Engineer: The target is a GYD domain-containing protein from Acidimicrobiales, possibly a single domain of it.

Target sequence: MPKAVMFGKYSTEAWKGAVEQGATARETQVRALFESLGASLDGFYMLPGGDWDFMLMVDVPGADTLAAVKKAVSPTGAVVAQDTRVIMTAAEFDASGSGSYNAPNG

Starting minibinder: MSKKKKGKKKGDDDAELAERARRATRAMNILVTAARENPDDPLEYAFLVNAMRVVFEYNPGLFSEEQRDIFESFEKR

Modelled complex:
Amino acid sequence: MPKAVMFGKYSTEAWKGAVEQGATARETQVRALFESLGASLDGFYMLPGGDWDFMLMVDVPGADTLAAVKKAVSPTGAVVAQDTRVIMTAAEFDASGSGSYNAPNG
Amino acid sequence: MSKKKKGKKKGDDDAELAERARRATRAMNILVTAARENPDDPLEYAFLVNAMRVVFEYNPGLFSEEQRDIFESFEKR
């Protein structure tokens, strides 16, 4: 299952809500959303430094899952910047070109 | 439903469908409960309603009309 990392930045107003309600409640809701879409949340991290405020590690079946989560979040204005990257393990990277046209022991 | 033999395709397919249904139902229950607790934060409420909509659209046929009516009531707030 493809892996992705999602970075996000909260608006000032979203930060107030996150402090008042707690990040744990937000993680619970986000995990449930991903799981309902056939995905899994491997990690939910608050970022105390840098330009980003939080980072998610997810396993997703495809780009439509990432788009569905974006439809839940982006219209709210709570996340004012986002960067989502599909990622691979080193082993996945090594395998991606060799199996498509020539098997190693063929 | 029990009258129709649906599991003849693959036992793994039935288990996967049941697991997806369970996850979607759990997600909706979590989202509805959070929205009913009436957060004063309008951004959180908007996320909860949008997330409910995504769950419904991504899981067609898994929710009753009554569940759909409940979800739609949150959209009118």

Analyst: All structures and binding effects here are computed rather than measured.

Engineer: Would the binder's Leu43Ile variant be preferred over the starting design for engaging the target?

Analyst: Yes, it is predicted to bind better and becomes the reference. On the binder's second helix, Leu43 lies against the target's Glu13, Ala14 and Ala78, while isoleucine keeps only Glu13 and Ala78. Its branched shape may fit more snugly, but the contacts alone don't explain the gain.

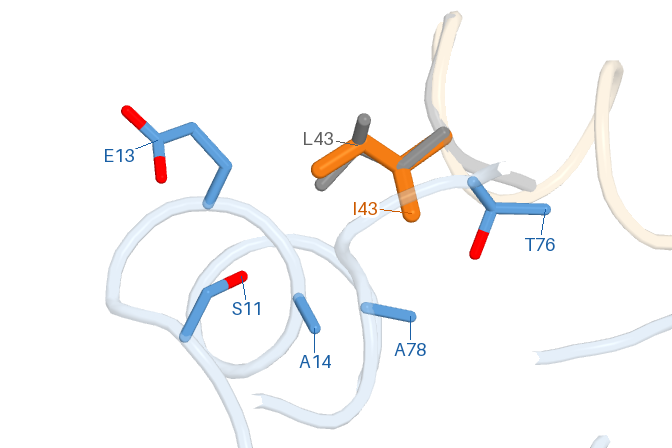
Leu43Ile, with the old side chain gray, the new one orange, and target residues including Glu13, Ala14 and Ala78 blue. Throughout, dashed lines are the polar contacts of just the one model drawn; the text follows the consensus of the predictions, so the two can differ.

Engineer: Would Asn50Ile+Asn59Ser be expected to bind less well than the reference?

Analyst: Yes, far less well. The binder's Asn50, on the second helix, and Asn59, in the following loop, hydrogen-bond to the target's backbone at Ala72 and Ser36 respectively. The variant has no reliable placement. Isoleucine cannot make that side-chain bond and serine may fall short, so either could be responsible.

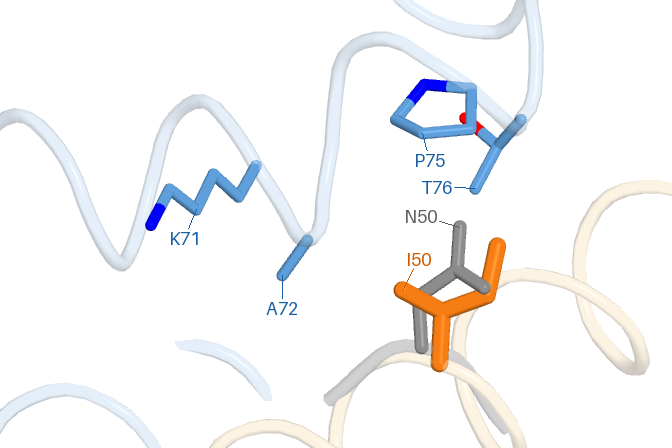
Asn50Ile beside the target's Lys71, Ala72, Pro75 and Thr76.

Engineer: Suppose Arg26Ile+Asn38Ser+Ile43Ser were present. Would this become a poorer binder?

Analyst: Yes, a much poorer one in the predictions. Ser43 keeps the target's Ala78 but loses Glu13. On the first helix, Ile26 gives up arginine's faint contact with the target's Glu35, while loop position 38 makes no lasting contact either way. Lost nonpolar bulk at 43 and lost charge at 26 are both plausible causes.

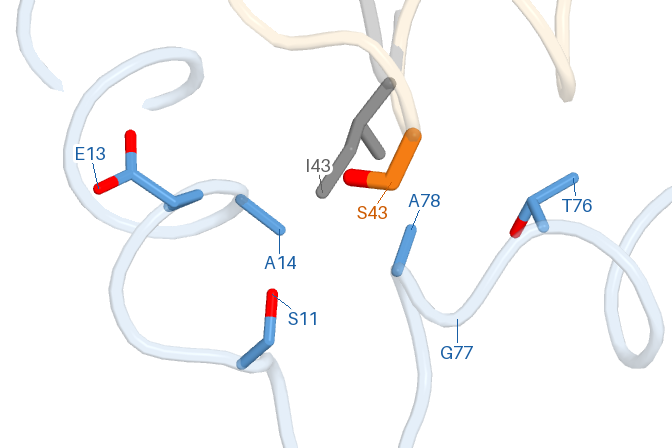
Ile43Ser near the target's Glu13, Ala14 and Ala78.

Engineer: Would Ile30Lys+Val54Arg be preferred over the reference?

Analyst: No, the reference is predicted to bind far better, and the variant's position is uncertain. Ile30, on the first helix, rests on the target's Ala32. Val54, on the second, nestles among the target's Leu33, Leu37, Ala68 and Ala72. Long, charged side chains probably suit these nonpolar surfaces poorly.

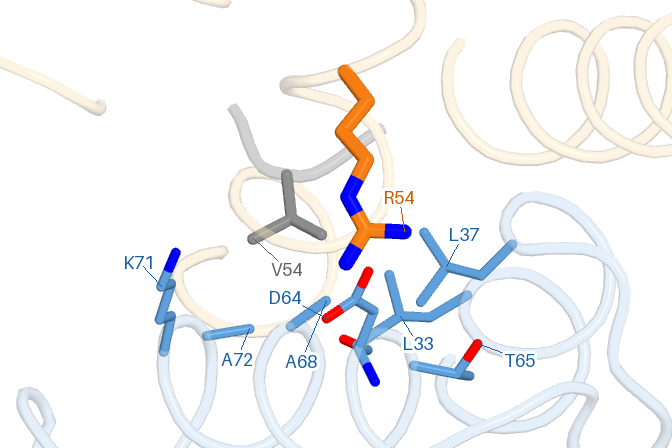
Val54Arg laid onto the earlier pose, near the target's Leu33, Leu37, Ala68 and Ala72.

Engineer: Would Arg23Gln+Arg26Phe+Asp41Glu bind less well?

Analyst: Yes, far less well by prediction, with no dependable pose. Both arginines sit on the first helix by the target's Glu35, and the binder's loop residue Asp41 grazes the target's Gly17, Gln21 and Arg26. Removing both positive charges beside a glutamate may hurt, though no substitution is isolated.

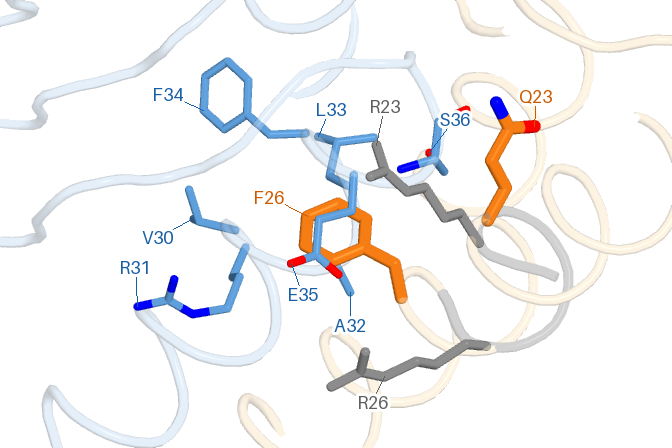
Arg23Gln and Arg26Phe laid onto the earlier pose, near the target's Ala32, Glu35 and Ser36.

Engineer: Suppose the binder carried Ala46Ser+Phe47Tyr+Val54Gln. Would it be poorer?

Analyst: Yes, it is modelled as much poorer, and its placement becomes unclear. In the reference, Ala46 touches the target's Thr76, Phe47 covers the target's Leu33, Ala72 and Val73, and Val54 fills its nonpolar patch. Each substitution adds a polar group to the second helix's binding face, where burial without a partner could be costly.

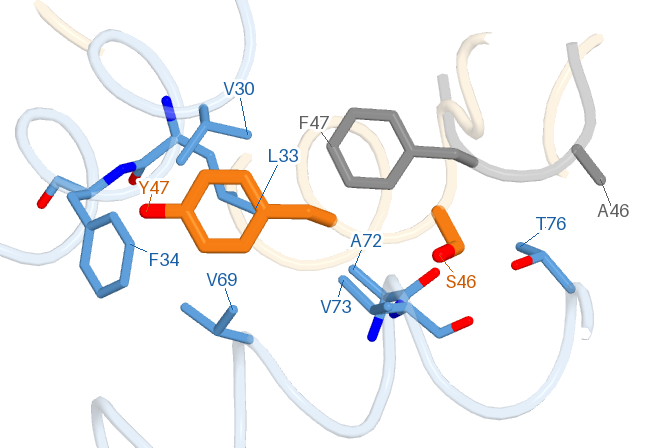
Phe47Tyr and Ala46Ser laid onto the earlier pose, near the target's Leu33, Ala72, Val73 and Thr76.

Engineer: Would the next step, Asn38Ala+Glu44Asp+Val54Leu, be preferred?

Analyst: No, neither is predicted to bind better, so the reference stays. Leu54 still meets the target's Leu33, Leu37 and Ala68, exchanging Ala72 for Val69. On the same helix, Asp44 trades glutamate's hydrogen bonds to the target's Gln21 and Gln29 for a salt bridge with the target's Arg26. Ala38 stays clear. The binder's Phe47 also shifts toward that arginine, leaving Leu33 and Ala72, and its Ile30 leaves the target's Ala32. Gains and losses may cancel.

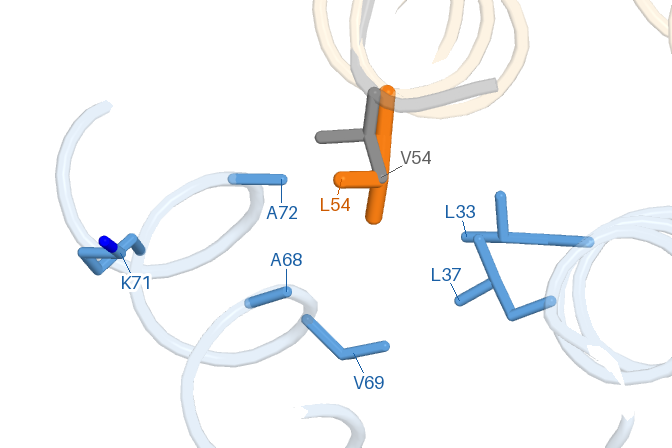
Val54Leu among the target's Leu33, Leu37, Ala68 and Val69.

Engineer: Would Asp41His+Ile43Asn+Phe47His bind less well?

Analyst: Yes, the expected binding is far weaker, with no trustworthy pose. The binder loses a negative charge near the target's Arg26, while Ile43 by the target's Ala78 and Phe47 by its Val73 both turn polar. Together that probably weakens adhesion at this end of the second helix.

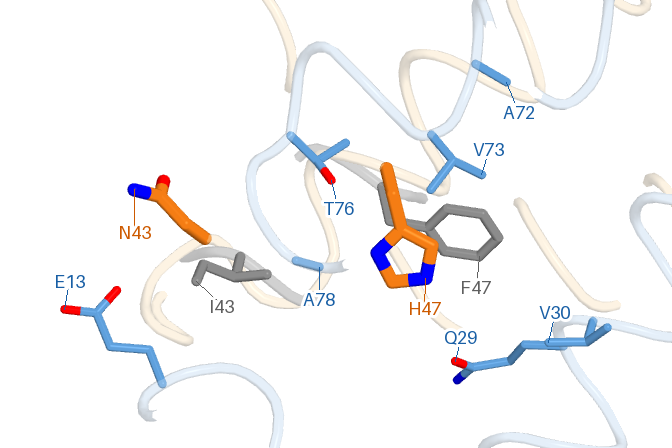
Phe47His and Ile43Asn near the target's Glu13, Ala72, Val73 and Ala78.

Engineer: Suppose Asp13Ser were present. Would the binder be poorer?

Analyst: No, about as good as before in the predictions, and it isn't kept. This position lies early in the first helix, where neither side chain steadily touches the target.

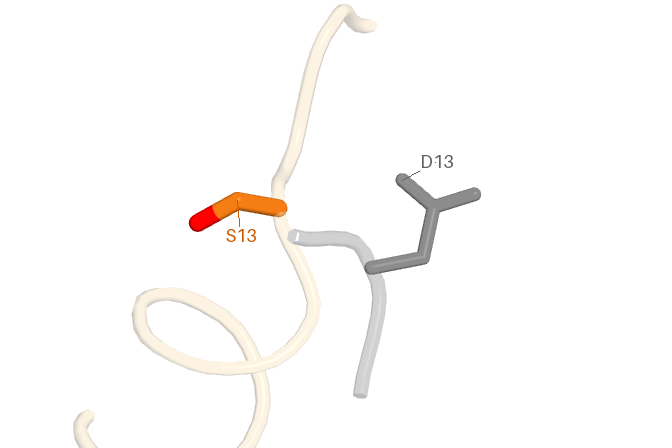
Asp13Ser, with no target residue close enough to draw.

Engineer: Would Ile30Arg+Leu48His be preferred?

Analyst: No, the reference is predicted to bind far better, and the variant cannot be placed with confidence. Ile30 ordinarily leans on the target's Ala32, and Leu48, on the second helix, on the target's Gln29. Charged or polar replacements may spoil that packing, but their effects can't be separated.

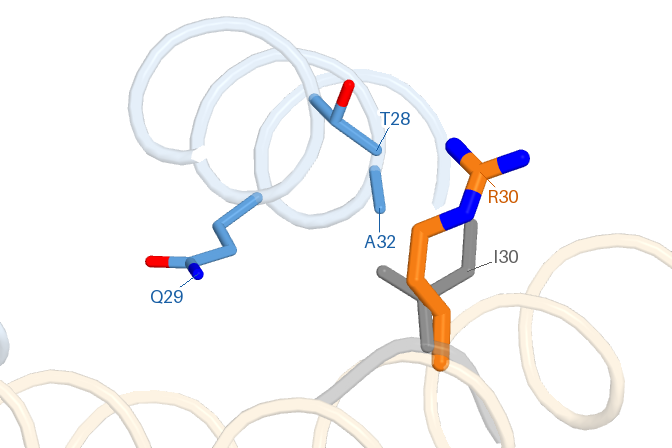
Ile30Arg laid onto the earlier pose, near the target's Thr28, Gln29 and Ala32.

Engineer: Would Phe47Thr bind less well?

Analyst: No, it is predicted to bind about as well, and the reference stands. Threonine gives up the ring's contacts with the target's Leu33 and Ala72, but keeps Val73 and hydrogen-bonds to Thr76. That bond may compensate, suggesting an aromatic ring is not essential here.

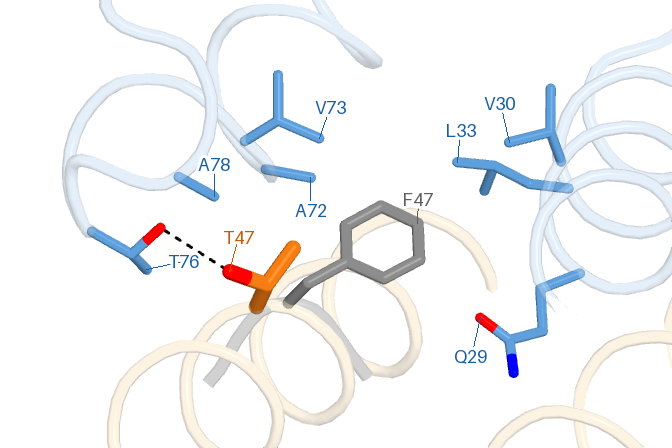
Phe47Thr near the target's Leu33, Ala72, Val73 and Thr76.

Engineer: Suppose Asn50Thr were present. Would the binder be poorer?

Analyst: Yes, much poorer by prediction. Threonine still touches the target's Ala72 but loses the hydrogen bond to its backbone, and the binder's Phe47 slips off the target's Leu33 and Ala72. This substitution stands alone, so the loss belongs to position 50. Asparagine's longer amide probably anchors the helix in a way neither threonine nor isoleucine can.

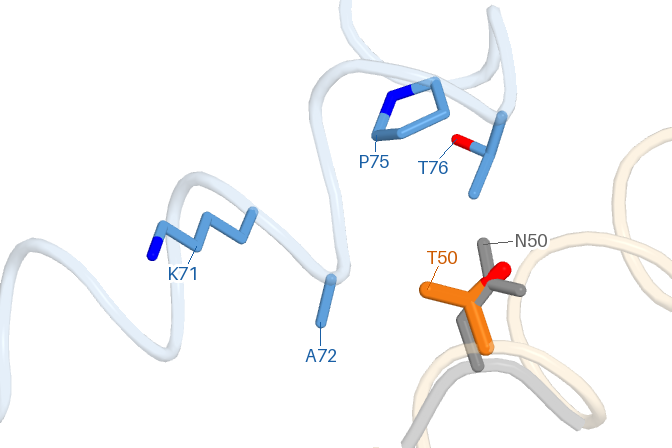
Asn50Thr beside the target's Lys71, Ala72, Pro75 and Thr76.

Engineer: Would Leu48His+Asn59Thr be preferred?

Analyst: No, the computed preference is strongly for the reference, and the variant's pose is unresolved. The pair disturbs Leu48's packing against the target's Gln29 and Asn59's bond to the target's Ser36 backbone. Both positions have also featured in earlier large losses, but never alone.

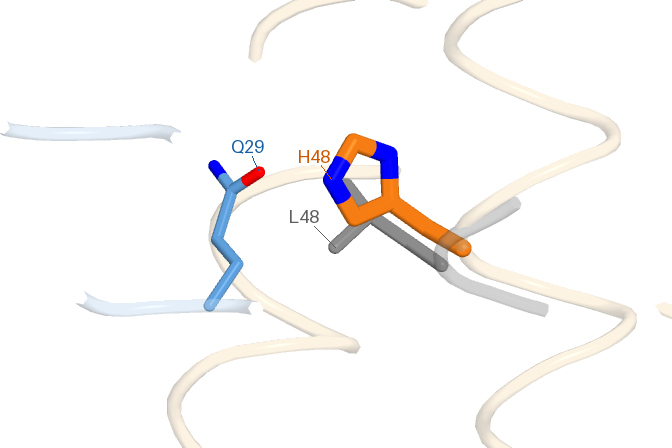
Leu48His beside the target's Gln29.

Engineer: Would Arg23Tyr bind less well?

Analyst: No, about as well in the model, so the reference is unchanged. Tyrosine lies against the target's Glu35 as arginine does. This position seems to need a side chain that reaches the glutamate more than it needs a positive charge.

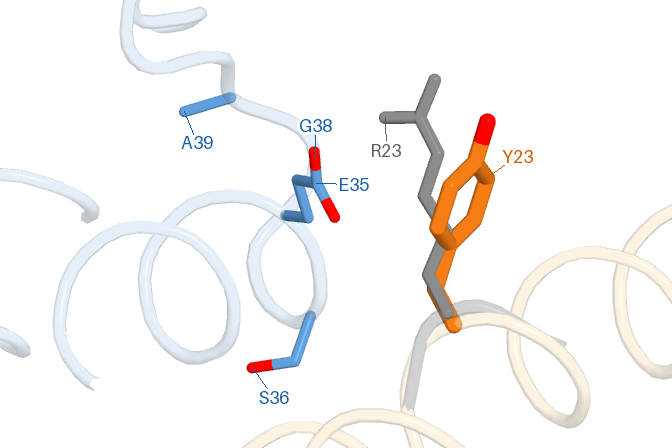
Arg23Tyr near the target's Glu35, Ser36 and Gly38.

Engineer: Suppose Arg23Lys+Leu31Phe were present. Would the binder be poorer?

Analyst: No, it is predicted to be better and becomes the reference. Lys23 keeps the contact with the target's Glu35. Further along the first helix, Leu31 only brushes the target's Gln29, whereas phenylalanine spreads over Gln29, Ala32 and Leu33. The binder's Ile30, Val54 and Val55 lose the target's Ala32, Leu33 and Ser36 respectively. The ring's wider coverage is a plausible reason for the gain, though it is not isolated.

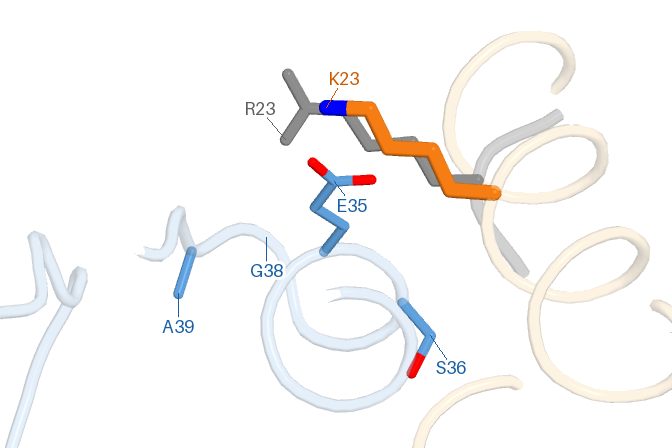
Arg23Lys near the target's Glu35, Ser36 and Gly38.

Engineer: Would Thr25His+Ala46Arg+Ala51Ser be preferred over this reference?

Analyst: Yes, it is predicted to bind better, and all three substitutions carry forward. Where Ala46 simply touches the target's Thr76, arginine hydrogen-bonds to its backbone. Ala51's packing against the target's Leu33 gives way to serine's light contact with Leu33 and Ala72, and the binder's Val55 regains the target's Ser36. Position 25, on the first helix, stays out of contact. The new bond may help, but the credit belongs to the set.

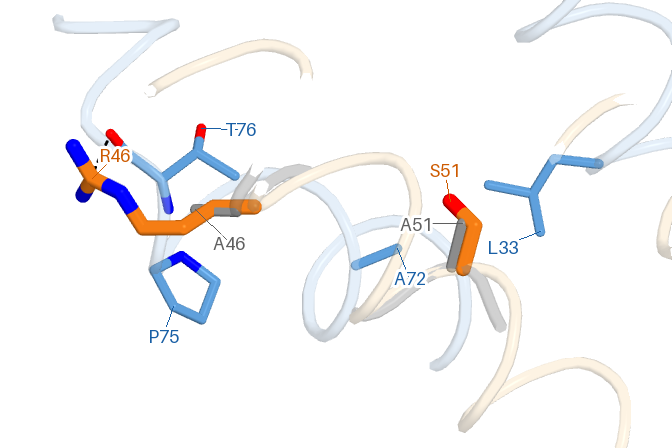
Ala51Ser and Ala46Arg near the target's Leu33, Ala72, Pro75 and Thr76.

Engineer: Would Lys23Arg+Glu44Asp bind less well?

Analyst: Yes, far less well by prediction. Arg23 keeps the target's Glu35 and adds a backbone hydrogen bond at Gly38. The shorter Asp44 again exchanges bonds to the target's Gln21 and Gln29 for a salt bridge with its Arg26. Both residues were tolerated in earlier designs, so the contacts don't readily explain the drop, and the surrounding substitutions may matter.

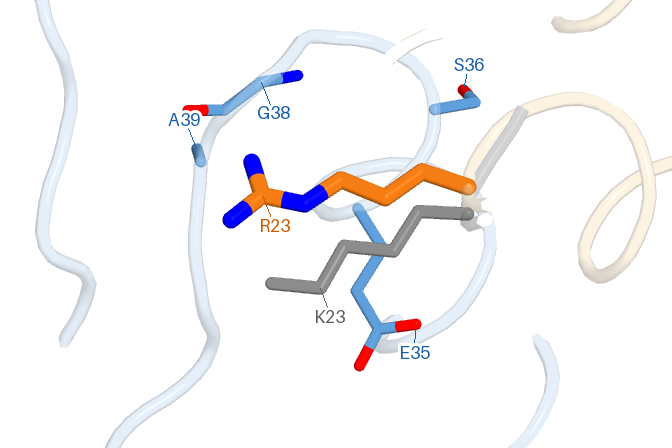
Lys23Arg near the target's Glu35, Ser36 and Gly38.

Engineer: Suppose Met1Phe+Asp12Phe+Asp13Ser were present. Would the binder be poorer?

Analyst: No, it is expected to be about as good, and the reference stays. These positions, at the binder's N-terminus and early in its first helix, make no lasting target contact before or after, so the added rings apparently have nothing to engage.

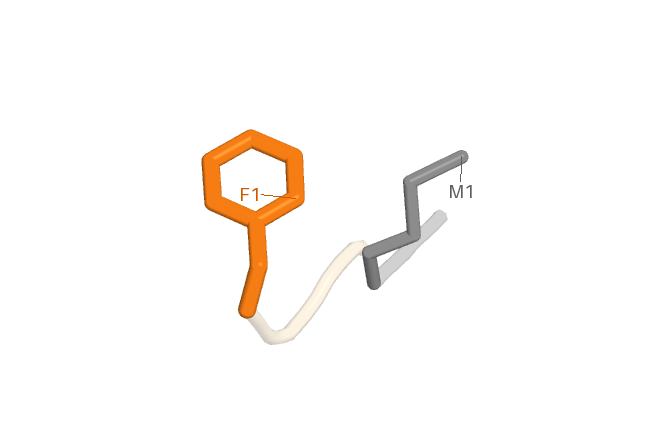
Met1Phe with the old binder laid onto the new pose, and no target residue close enough to draw.

Engineer: Would Lys23Arg+Tyr58Pro be preferred?

Analyst: No, the reference is predicted to bind better. Arg23 stays against the target's Glu35 and bonds to its backbone. Tyr58, at the end of the second helix, covers the target's Leu37 and Ala68, while proline reaches neither, and the binder's Asn59 loses its bond to the target's Ser36. Proline may distort the helix end, although the arginine could also contribute.

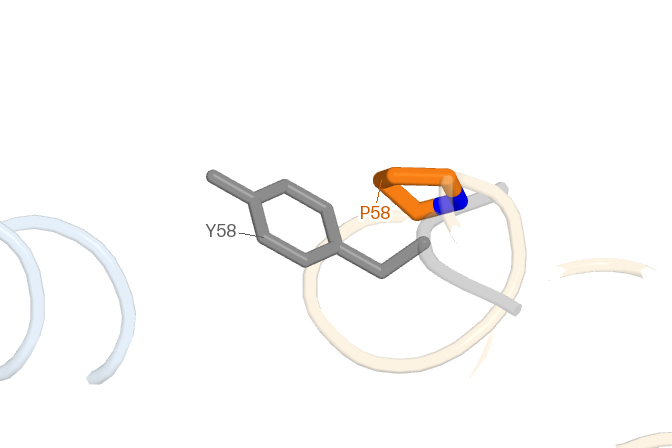
Tyr58Pro with the old binder laid onto the new pose, and no target residue close enough to draw.

Engineer: Which design comes out best overall?

Analyst: The one carrying Arg23Lys+Thr25His+Leu31Phe+Leu43Ile+Ala46Arg+Ala51Ser. It is predicted to bind far better than the start, with a confidently modelled interface.

Final sequence: MSKKKKGKKKGDDDAELAERARKAHRAMNIFVTAARENPDDPIEYRFLVNSMRVVFEYNPGLFSEEQRDIFESFEKR

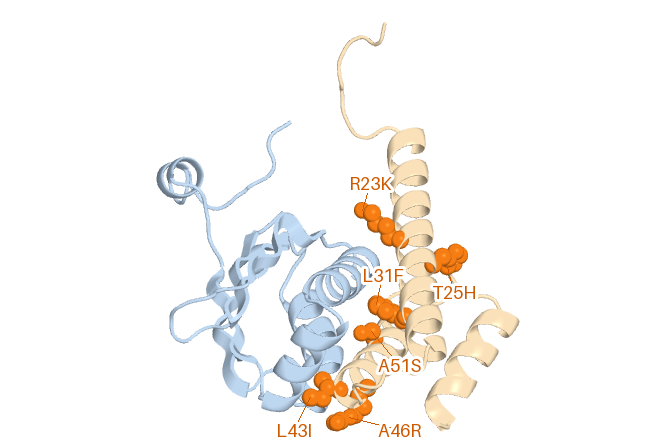
The final complex, with the target pale blue, the binder pale orange, and side chains that differ from the start as orange spheres.

Engineer: What does this target want from a binder?

Analyst: The predictions favor nonpolar coverage of the target's Ala32, Leu33, Leu37, Ala68, Ala72 and Val73, supplied by the binder's Phe31, Phe47, Val54 and Tyr58. Ile43 against the target's Ala78 and Leu48 against its Gln29 extend that surface. Leucine at 54 appears tolerable, as does threonine at 47, where its hydroxyl finds a partner.

They also favor hydrogen bonds to the target's backbone: most clearly from Asn50 to Ala72, and more tentatively from Arg46 to Thr76 and Asn59 to Ser36. Around the edge, the best design pairs its Lys23 and Arg26 with the target's Glu35, its Asp41 with the target's Arg26, and its Glu44 with the target's Gln21 and Gln29.

The predictions argue against replacing Asn50 and, on evidence from combined substitutions, against charged or polar residues at 30, 43, 48 and 54, or proline at 58. Changes near the binder's N-terminus offer no predicted gain.